# Editing a nanobody against a bacterial PqqA binding protein

The starting design was a 115-residue nanobody (VHH) that sat with its CDR3 stretched alongside a strand of the target, a bacterial PqqA binding protein. All structures and binding outcomes here came from computation, and none was measured.

Target sequence: MDRSTPIALARGVRLQWEPAQEARVLLYPEGMVQLNESAGEILALCDGRTLADLIDELSRRFPDADVADDVVEFLVDARSQGWVQWEEQGHEH

Starting design: QLQLVESGGGLVQAGGSMRLSCAASRNLGNAPVGWHRQAPGKQRELVAKISAEGIDYADSVKGRFTISRDNTKNTVYLQMNSLKVEDTAVYYCAAESKKLMAEYWGQGTQVTVSS

A model of the two together, with the target as the first chain:
């Protein structure tokens, strides 16, 4: 996964704040997922910005030596669940 | 996407028994699964939880409710005995994913305990 890759929520997935749960939730046609604070903050930054920009912002908020690897691992898992999307390295558009 | 579907709710007289099922669309393994309930006008509360670390119950249901898991059927159960009117609520099943730092939720099943 290239640091210049733009990352966004997948089609049909919405991120929303739920006051009753005091948490961000993902809404999709088959259900709902309640996110913990970290997952919600990562996904809120999946707005088409690059992975590099996303990691930089999270590193500033959470000064942990392993933030970059943890974030990439999370995004790969989230993509497998259909929550986020990006194009593979080498796509010209 | 993981889907959770609760079933088994309905109307029951106080003192009676009822078993709820939470069917998952795929194997959950040892993922933590909890039963929650929300009575009208009340906050949602954890009732019972099963995980690799063991089983926990809310004080209000200890000795009356039993949570169990059958991974061959991708199902978590809540056996409810000695039901009280205060147990009337919508019951929800939720499964945790540590990798995704999130919980999947079902749509809920109504349990109504009449006196």
């Amino acid at each position: 996964m290239d640091r210049s890759t733009p990352i966004a929520l997948a089609r049909g997935v919405r991120l929303q704040w739920e006051p009753a749960q005091e948490a961000r939730v993902l809404l999709y046609p088959e259900g709902m997922v309640q996110l913990n604070e970290s997952a919600g903050e990562i996904l809120a930054l999946c707005d088409g910005r690059t992975l590099a920009d996303l990691i930089d912002e999270l590193s500033r908020r959470f000064p942990d030596a392993d933030v970059a690897d943890d974030v990439v691992e999370f995004l790969v898992d989230a993509r497998s669940q259909g929550w986020v999307q990006w194009e593979e390295q080498g796509h010209e558009h | 996407q993981l889907q959770l579907v609760e079933s088994g709710g309905g109307l029951v007289q106080a003192g009676g028994s009822m078993r709820l099922s939470c069917a998952a669309s795929r194997n959950l393994g040892n993922a933590p699964v909890g039963w929650h309930r929300q009575a009208p006008g009340k906050q949602r509360e954890l009732v019972a939880k099963i995980s690799a670390e063991g089983i926990d119950y809310a004080d209000s249901v200890k000795g009356r409710f039993t949570i169990s898991r059958d991974n061959t059927k991708n199902t978590v159960y809540l056996q409810m005995n000695s039901l009280k009117v205060e147990d009337t609520a919508v019951y929800y099943c939720a499964a945790e994913s540590k990798k995704l730092m999130a919980e999947y939720w079902g749509q809920g099943t109504q349990v109504t305990v009449s006196s």

Residues are numbered sequentially along each chain, not by an antibody scheme. Binder M101, E103 and W105 formed backbone-to-backbone hydrogen bonds with target N36, Q34 and M32, respectively. Binder L100, M101, A102 and Y104 packed against the surrounding surface, and K99 formed a salt bridge with target D77. Outside CDR3, the binder's N-terminus lay against target Y28, and its R26 reached target Q81. Each trial edited the baseline, meaning the best design up to that point.

Trial 1. E103L replaced a CDR3 glutamate whose backbone paired with target Q34. Bearing this substitution, the binder was predicted to bind less strongly, and it had no reliable pose. Simply removing the charge was apparently no help.

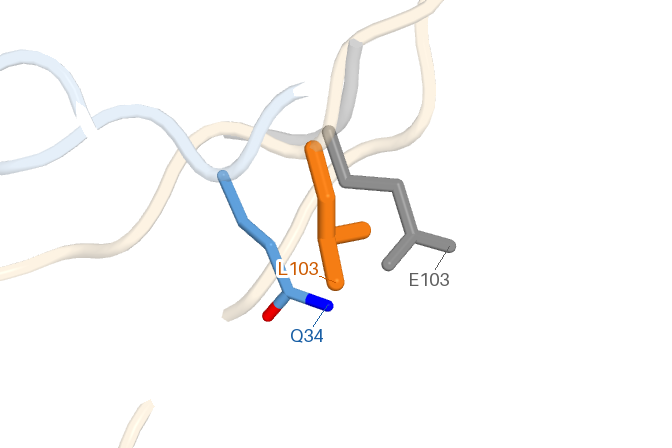
E103L beside target Q34, with the old side chain in gray, the new one in orange and the target in blue. Only one of the repeated predictions is pictured each time, with dashes for its possible hydrogen bonds; the description keeps to bonds found in a majority of the models.

Trial 2. L100Q + Y104F changed a leucine lying against target D77, Q81 and W83, and a tyrosine that touched target V33 and W83 and hydrogen-bonded to Q81. The thing to know about this pair is that it weakened the modelled interaction. The binder's placement became uncertain. Losing either the leucine's nonpolar surface or the tyrosine's hydroxyl could have been responsible.

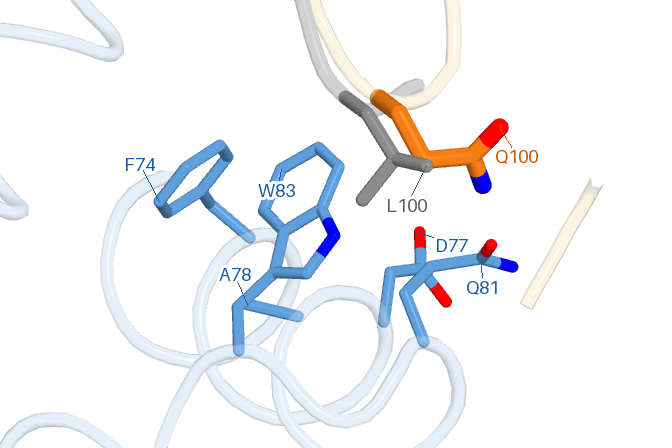
L100Q among target F74, D77, A78, Q81 and W83.

Trial 3. R26N + L100F shortened the CDR1 residue that hydrogen-bonded to target Q81 and put a ring at the leucine's site beside target W83. The computed read was a probable loss in affinity. No dependable pose emerged, so crowding by phenylalanine and loss of the arginine's bond were only possible explanations.

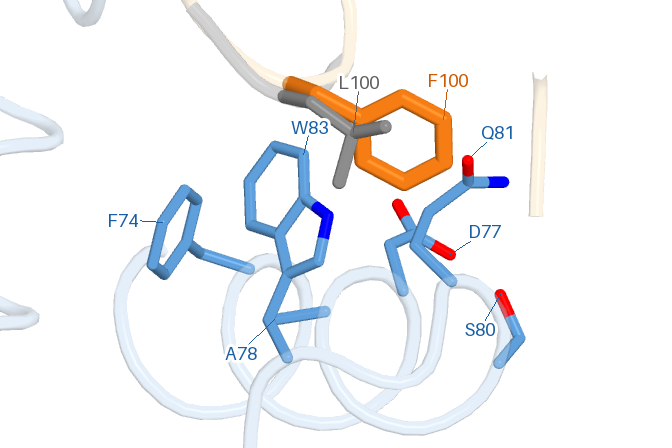
L100F with target F74, D77, A78, S80, Q81 and W83.

Trial 4. L100V + A102I shortened the same leucine and enlarged the CDR3 alanine resting on target L35. Relative to the baseline, predicted binding deteriorated, and the contacts could not be assigned. Valine may have lacked reach, or isoleucine may have lacked room.

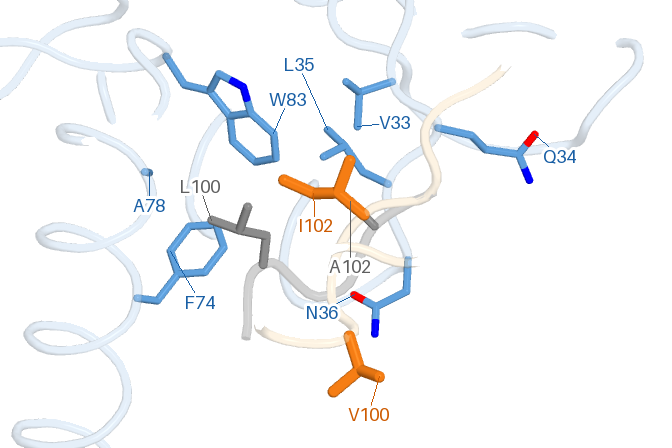
L100V + A102I laid onto the earlier design's pose, near target L35, F74, A78 and W83.

Trial 5. E103T put a small, polar, branched residue where glutamate had paired with target Q34. Against the baseline, it won on predicted binding by a wide margin and was carried forward. T103 made the same backbone bond, so the contacts did not explain the gain. Threonine favors extended backbones and may have steadied the strand pairing better than glutamate or leucine.

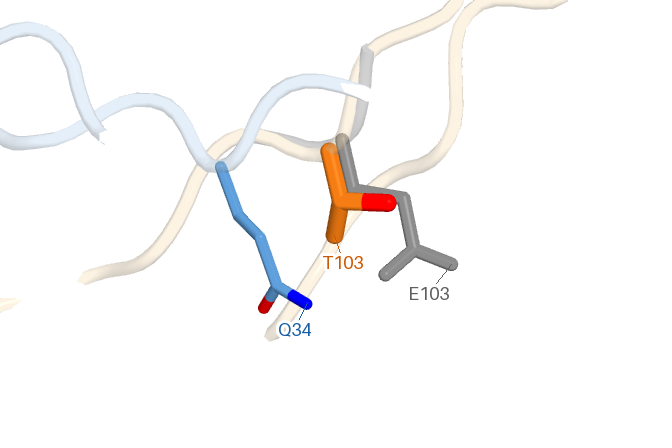
E103T opposite target Q34.

Trial 6. L100H placed a polar ring where leucine had touched target D77, Q81 and W83. The model showed greatly impaired binding. H100 kept no lasting contact with the target, and binder R26 lost its bond to target Q81, although A102 now met target W83. This single edit suggested that leucine's packing helped hold the loop in place.

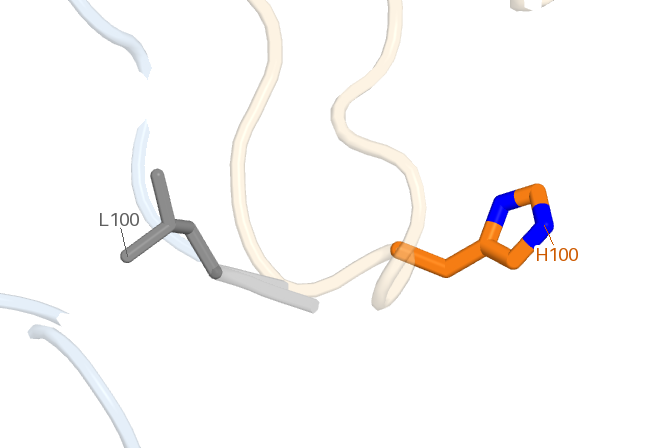
L100H, with the old binder laid onto the new pose and no target residue near enough to draw.

Trial 7. L100I + M101D changed that leucine and the neighboring methionine, which lay against target N36, S38, A39 and F74. Bearing these substitutions, the binder was expected to bind far less strongly. I100 touched target D77 and W83 but no longer Q81, and D101 contacted only target N36, partly through hydrogen bonds. Binder A102 shifted from target L35 to W83, and Y104 gained a hydrogen bond to that tryptophan. A short, charged aspartate probably suited the nonpolar surface of target A39 and F74 poorly, though isoleucine may also have contributed.

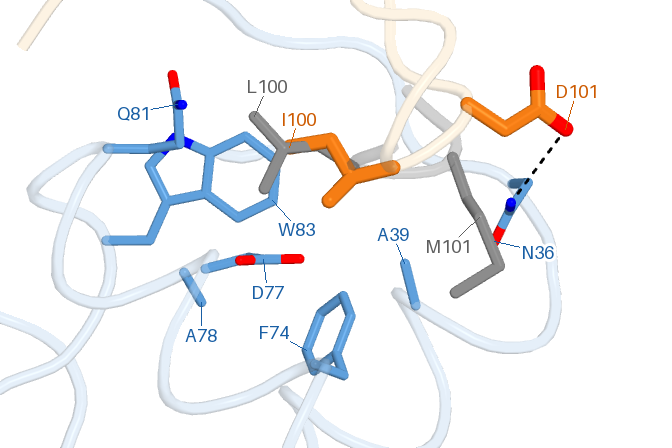
L100I + M101D with target N36, A39, F74, D77, Q81 and W83.

Trial 8. S97T + T103S added a methyl group at a CDR3 position without stable target contacts and removed one opposite target Q34. The thing to know here is that the computed interaction weakened sharply. S103 kept the backbone bond, but binder M101 lost its packing against target S38, A39 and F74. Meanwhile, binder L100 reached target F74 and Y104 hydrogen-bonded to target W83. A more flexible serine may have unseated the methionine, but neither edit was tested alone.

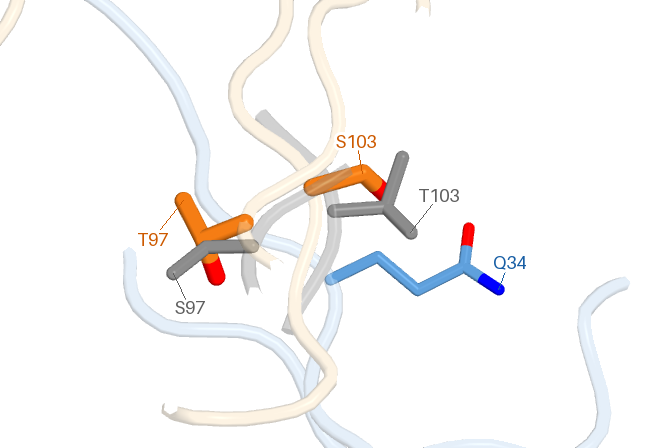
S97T + T103S with target Q34.

Trial 9. A52E + Y104I changed a CDR2 alanine that made no regular target contact and the tyrosine touching target V33, W83 and Q81. The computed read was a probable gain in affinity, and both edits joined the baseline. E52 stayed out of contact, while I104 touched only target V33. The binder's N-terminus rearranged: Q1 left target Y28 and G82 for Q81, to which the L2 backbone also hydrogen-bonded. Removing the ring may have let the neighbors settle better, although an effect of the added charge could not be excluded.

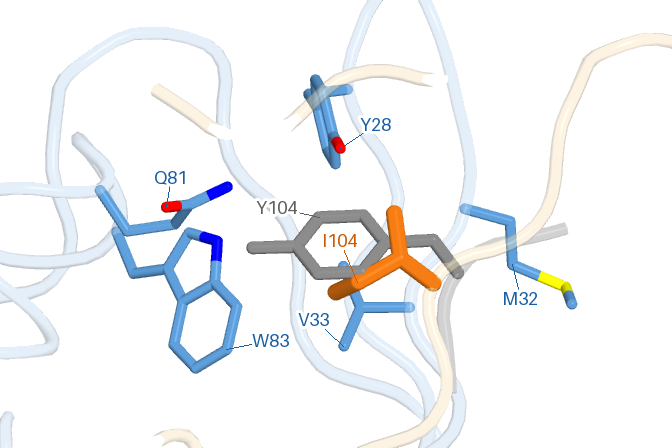
Y104I among target Y28, M32, V33, Q81 and W83.

Trial 10. L100V + T103P altered the leucine against target D77, Q81 and W83 and the threonine paired with target Q34. Relative to the baseline, predicted binding deteriorated severely, with no trustworthy pose. Proline lacks a backbone NH and probably disrupted strand pairing, though valine may have added to the loss.

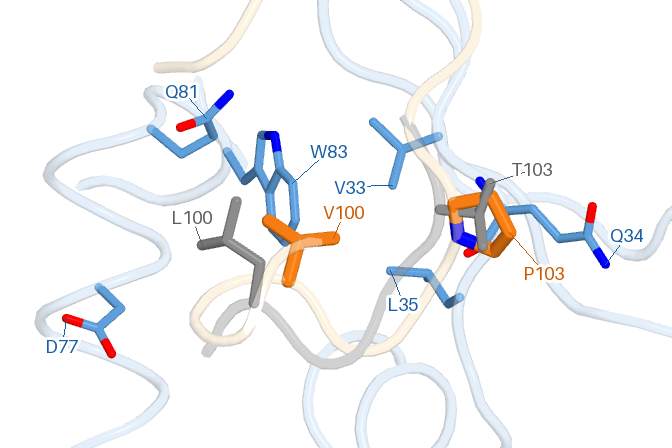
L100V + T103P laid onto the earlier design's pose, with target V33, Q34, L35, D77, Q81 and W83.

Trial 11. L100M + A102T made the same leucine site more flexible and enlarged the alanine on target L35. Against the baseline, the pair lost heavily on modelled binding. The binder could not be placed with confidence. As in trial 4, a branched residue at 102 may have been too large, but the leucine had changed as well.

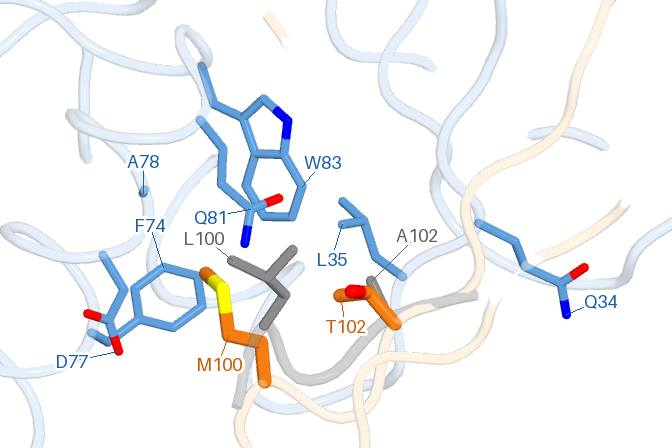
L100M + A102T near target Q34, L35, F74, D77, Q81 and W83.

Trial 12. A31S added a hydroxyl to a CDR1 residue with no persistent target contact. The model showed essentially unaltered binding, and the edit was not kept. Serine did not engage the target either, which probably explained the tie.

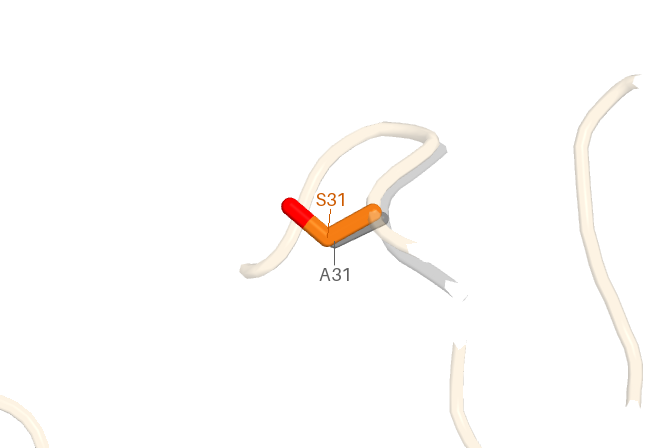
A31S, with no target residue close enough to draw.

Trial 13. R26T + I104N replaced the CDR1 arginine, by then without a stable target contact, and the isoleucine on target V33. Bearing these substitutions, the binder was predicted to bind more strongly, and it became the baseline. N104 hydrogen-bonded to target Y28, while T26 stayed out of contact. Binder Q1 returned to target Y28 and G82, bonding to the latter's backbone, and Q1 and L2 released target Q81. The new polar contacts plausibly helped, but the two edits' effects could not be separated.

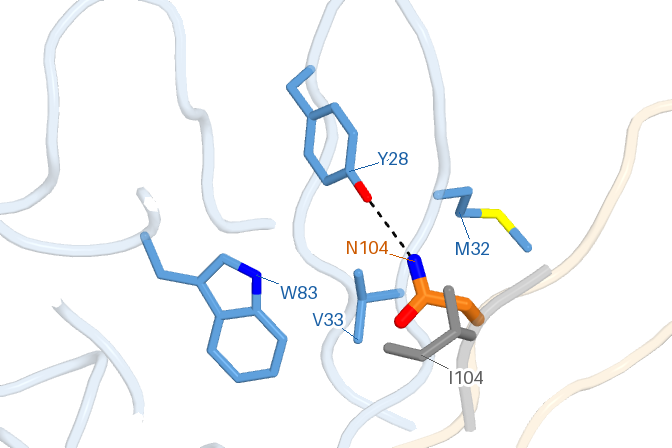
I104N with target Y28, M32, V33 and W83.

Trial 14. K99R + T103D changed a CDR3 lysine that at this stage only packed against target D77, and the threonine opposite target Q34. The thing to know about these edits is that they greatly weakened the predicted interaction. R99 formed a salt bridge with target D77 and D103 kept the backbone bond, but binder L100 lost target A78, and W105 lost a hydrogen bond to target Q34. Aspartate's poor fit to strands may have outweighed the salt bridge, though arginine could also have hurt.

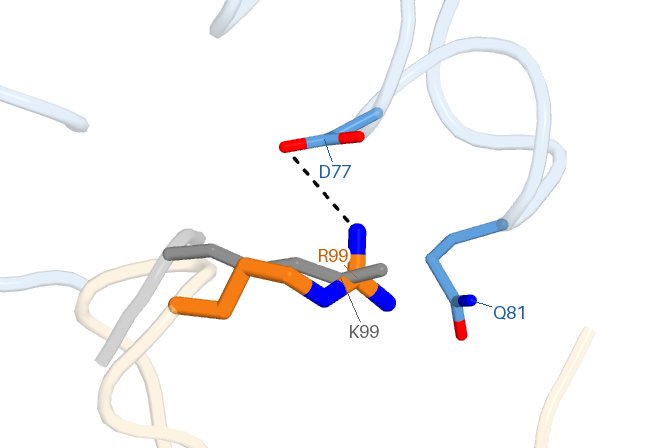
K99R beside target D77 and Q81.

Trial 15. A102T + N104A enlarged the alanine against target L35 and W83 and removed the amide bonded to target Y28. Relative to the baseline, computed binding deteriorated steeply, and the pose was unresolved. Crowding at 102, the missing hydrogen bond at 104, or both could have caused this.

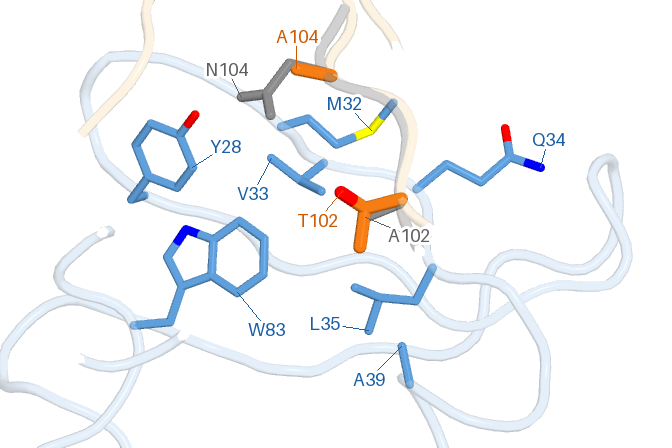
A102T + N104A with target Y28, M32, V33, L35 and W83.

Trial 16. T103H put an imidazole ring on the residue paired with target Q34. Against the baseline, it lost on predicted binding by a large margin. The backbone bond survived and binder L100 gained contact with target F74, so the contacts offered no explanation. The result fitted the idea that threonine's backbone preference mattered.

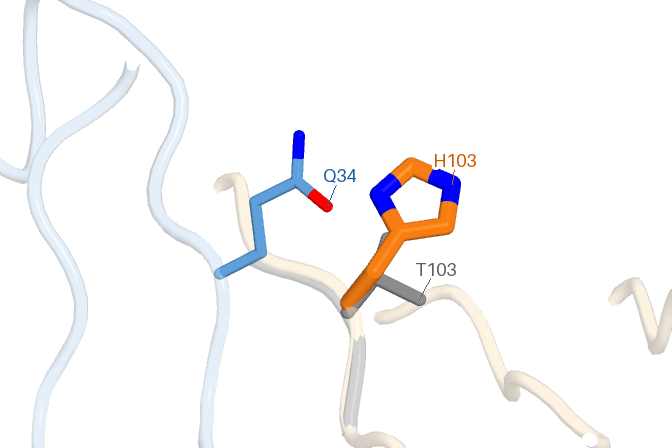
T103H opposite target Q34.

Trial 17. A31S was tried on the updated baseline, where the CDR1 alanine still did not engage the target. The model showed about the same binding, and the baseline stood. S31 again found no partner on the target, the likely reason it made little difference.

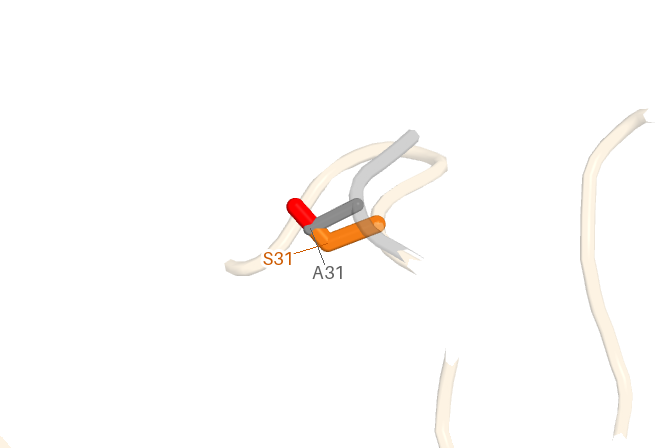
A31S, with no target residue within drawing range.

The best design came from trial 13. It differed from the start by R26T + A52E + E103T + Y104N, was predicted to bind far better, and had a confidently modelled interface.

Final design: QLQLVESGGGLVQAGGSMRLSCAASTNLGNAPVGWHRQAPGKQRELVAKISEEGIDYADSVKGRFTISRDNTKNTVYLQMNSLKVEDTAVYYCAAESKKLMATNWGQGTQVTVSS

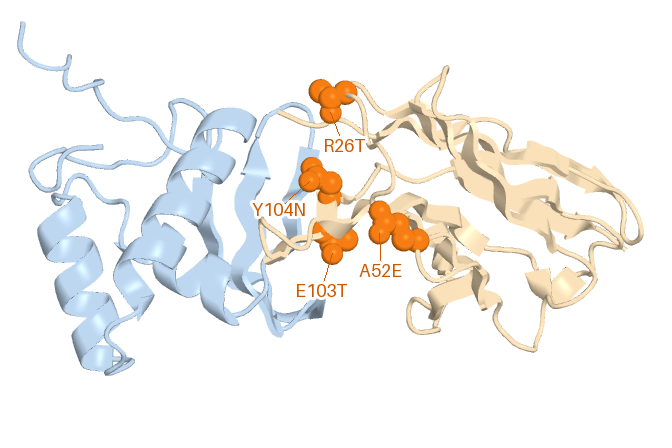
The final complex, with the target in pale blue, the binder in pale orange and side chains that differ from the start as orange spheres.

The predictions favored a binder whose residues 101, 103 and 105 paired backbone to backbone with target N36, Q34 and M32. Threonine at 103 was the clearest preference, beating glutamate and histidine in single edits despite sharing their backbone bond. Around it, the favored side chains were nonpolar: L100 against target D77, A78, Q81 and W83, M101 reaching target A39 and F74, a small A102 against target L35 and W83, and the unedited W105 on target M32. Position 104 did not need a ring, and the best design used asparagine there to reach target Y28, where the binder's N-terminus also rested.

The predictions disfavored every design that replaced L100, as well as those with aspartate at 101, a larger residue at 102, or serine, proline or aspartate at 103, although most of that evidence came from paired edits. Serine at 31 offered nothing, and an added salt bridge or hydrogen bond did not ensure better predicted binding when CDR3 packing was lost alongside it.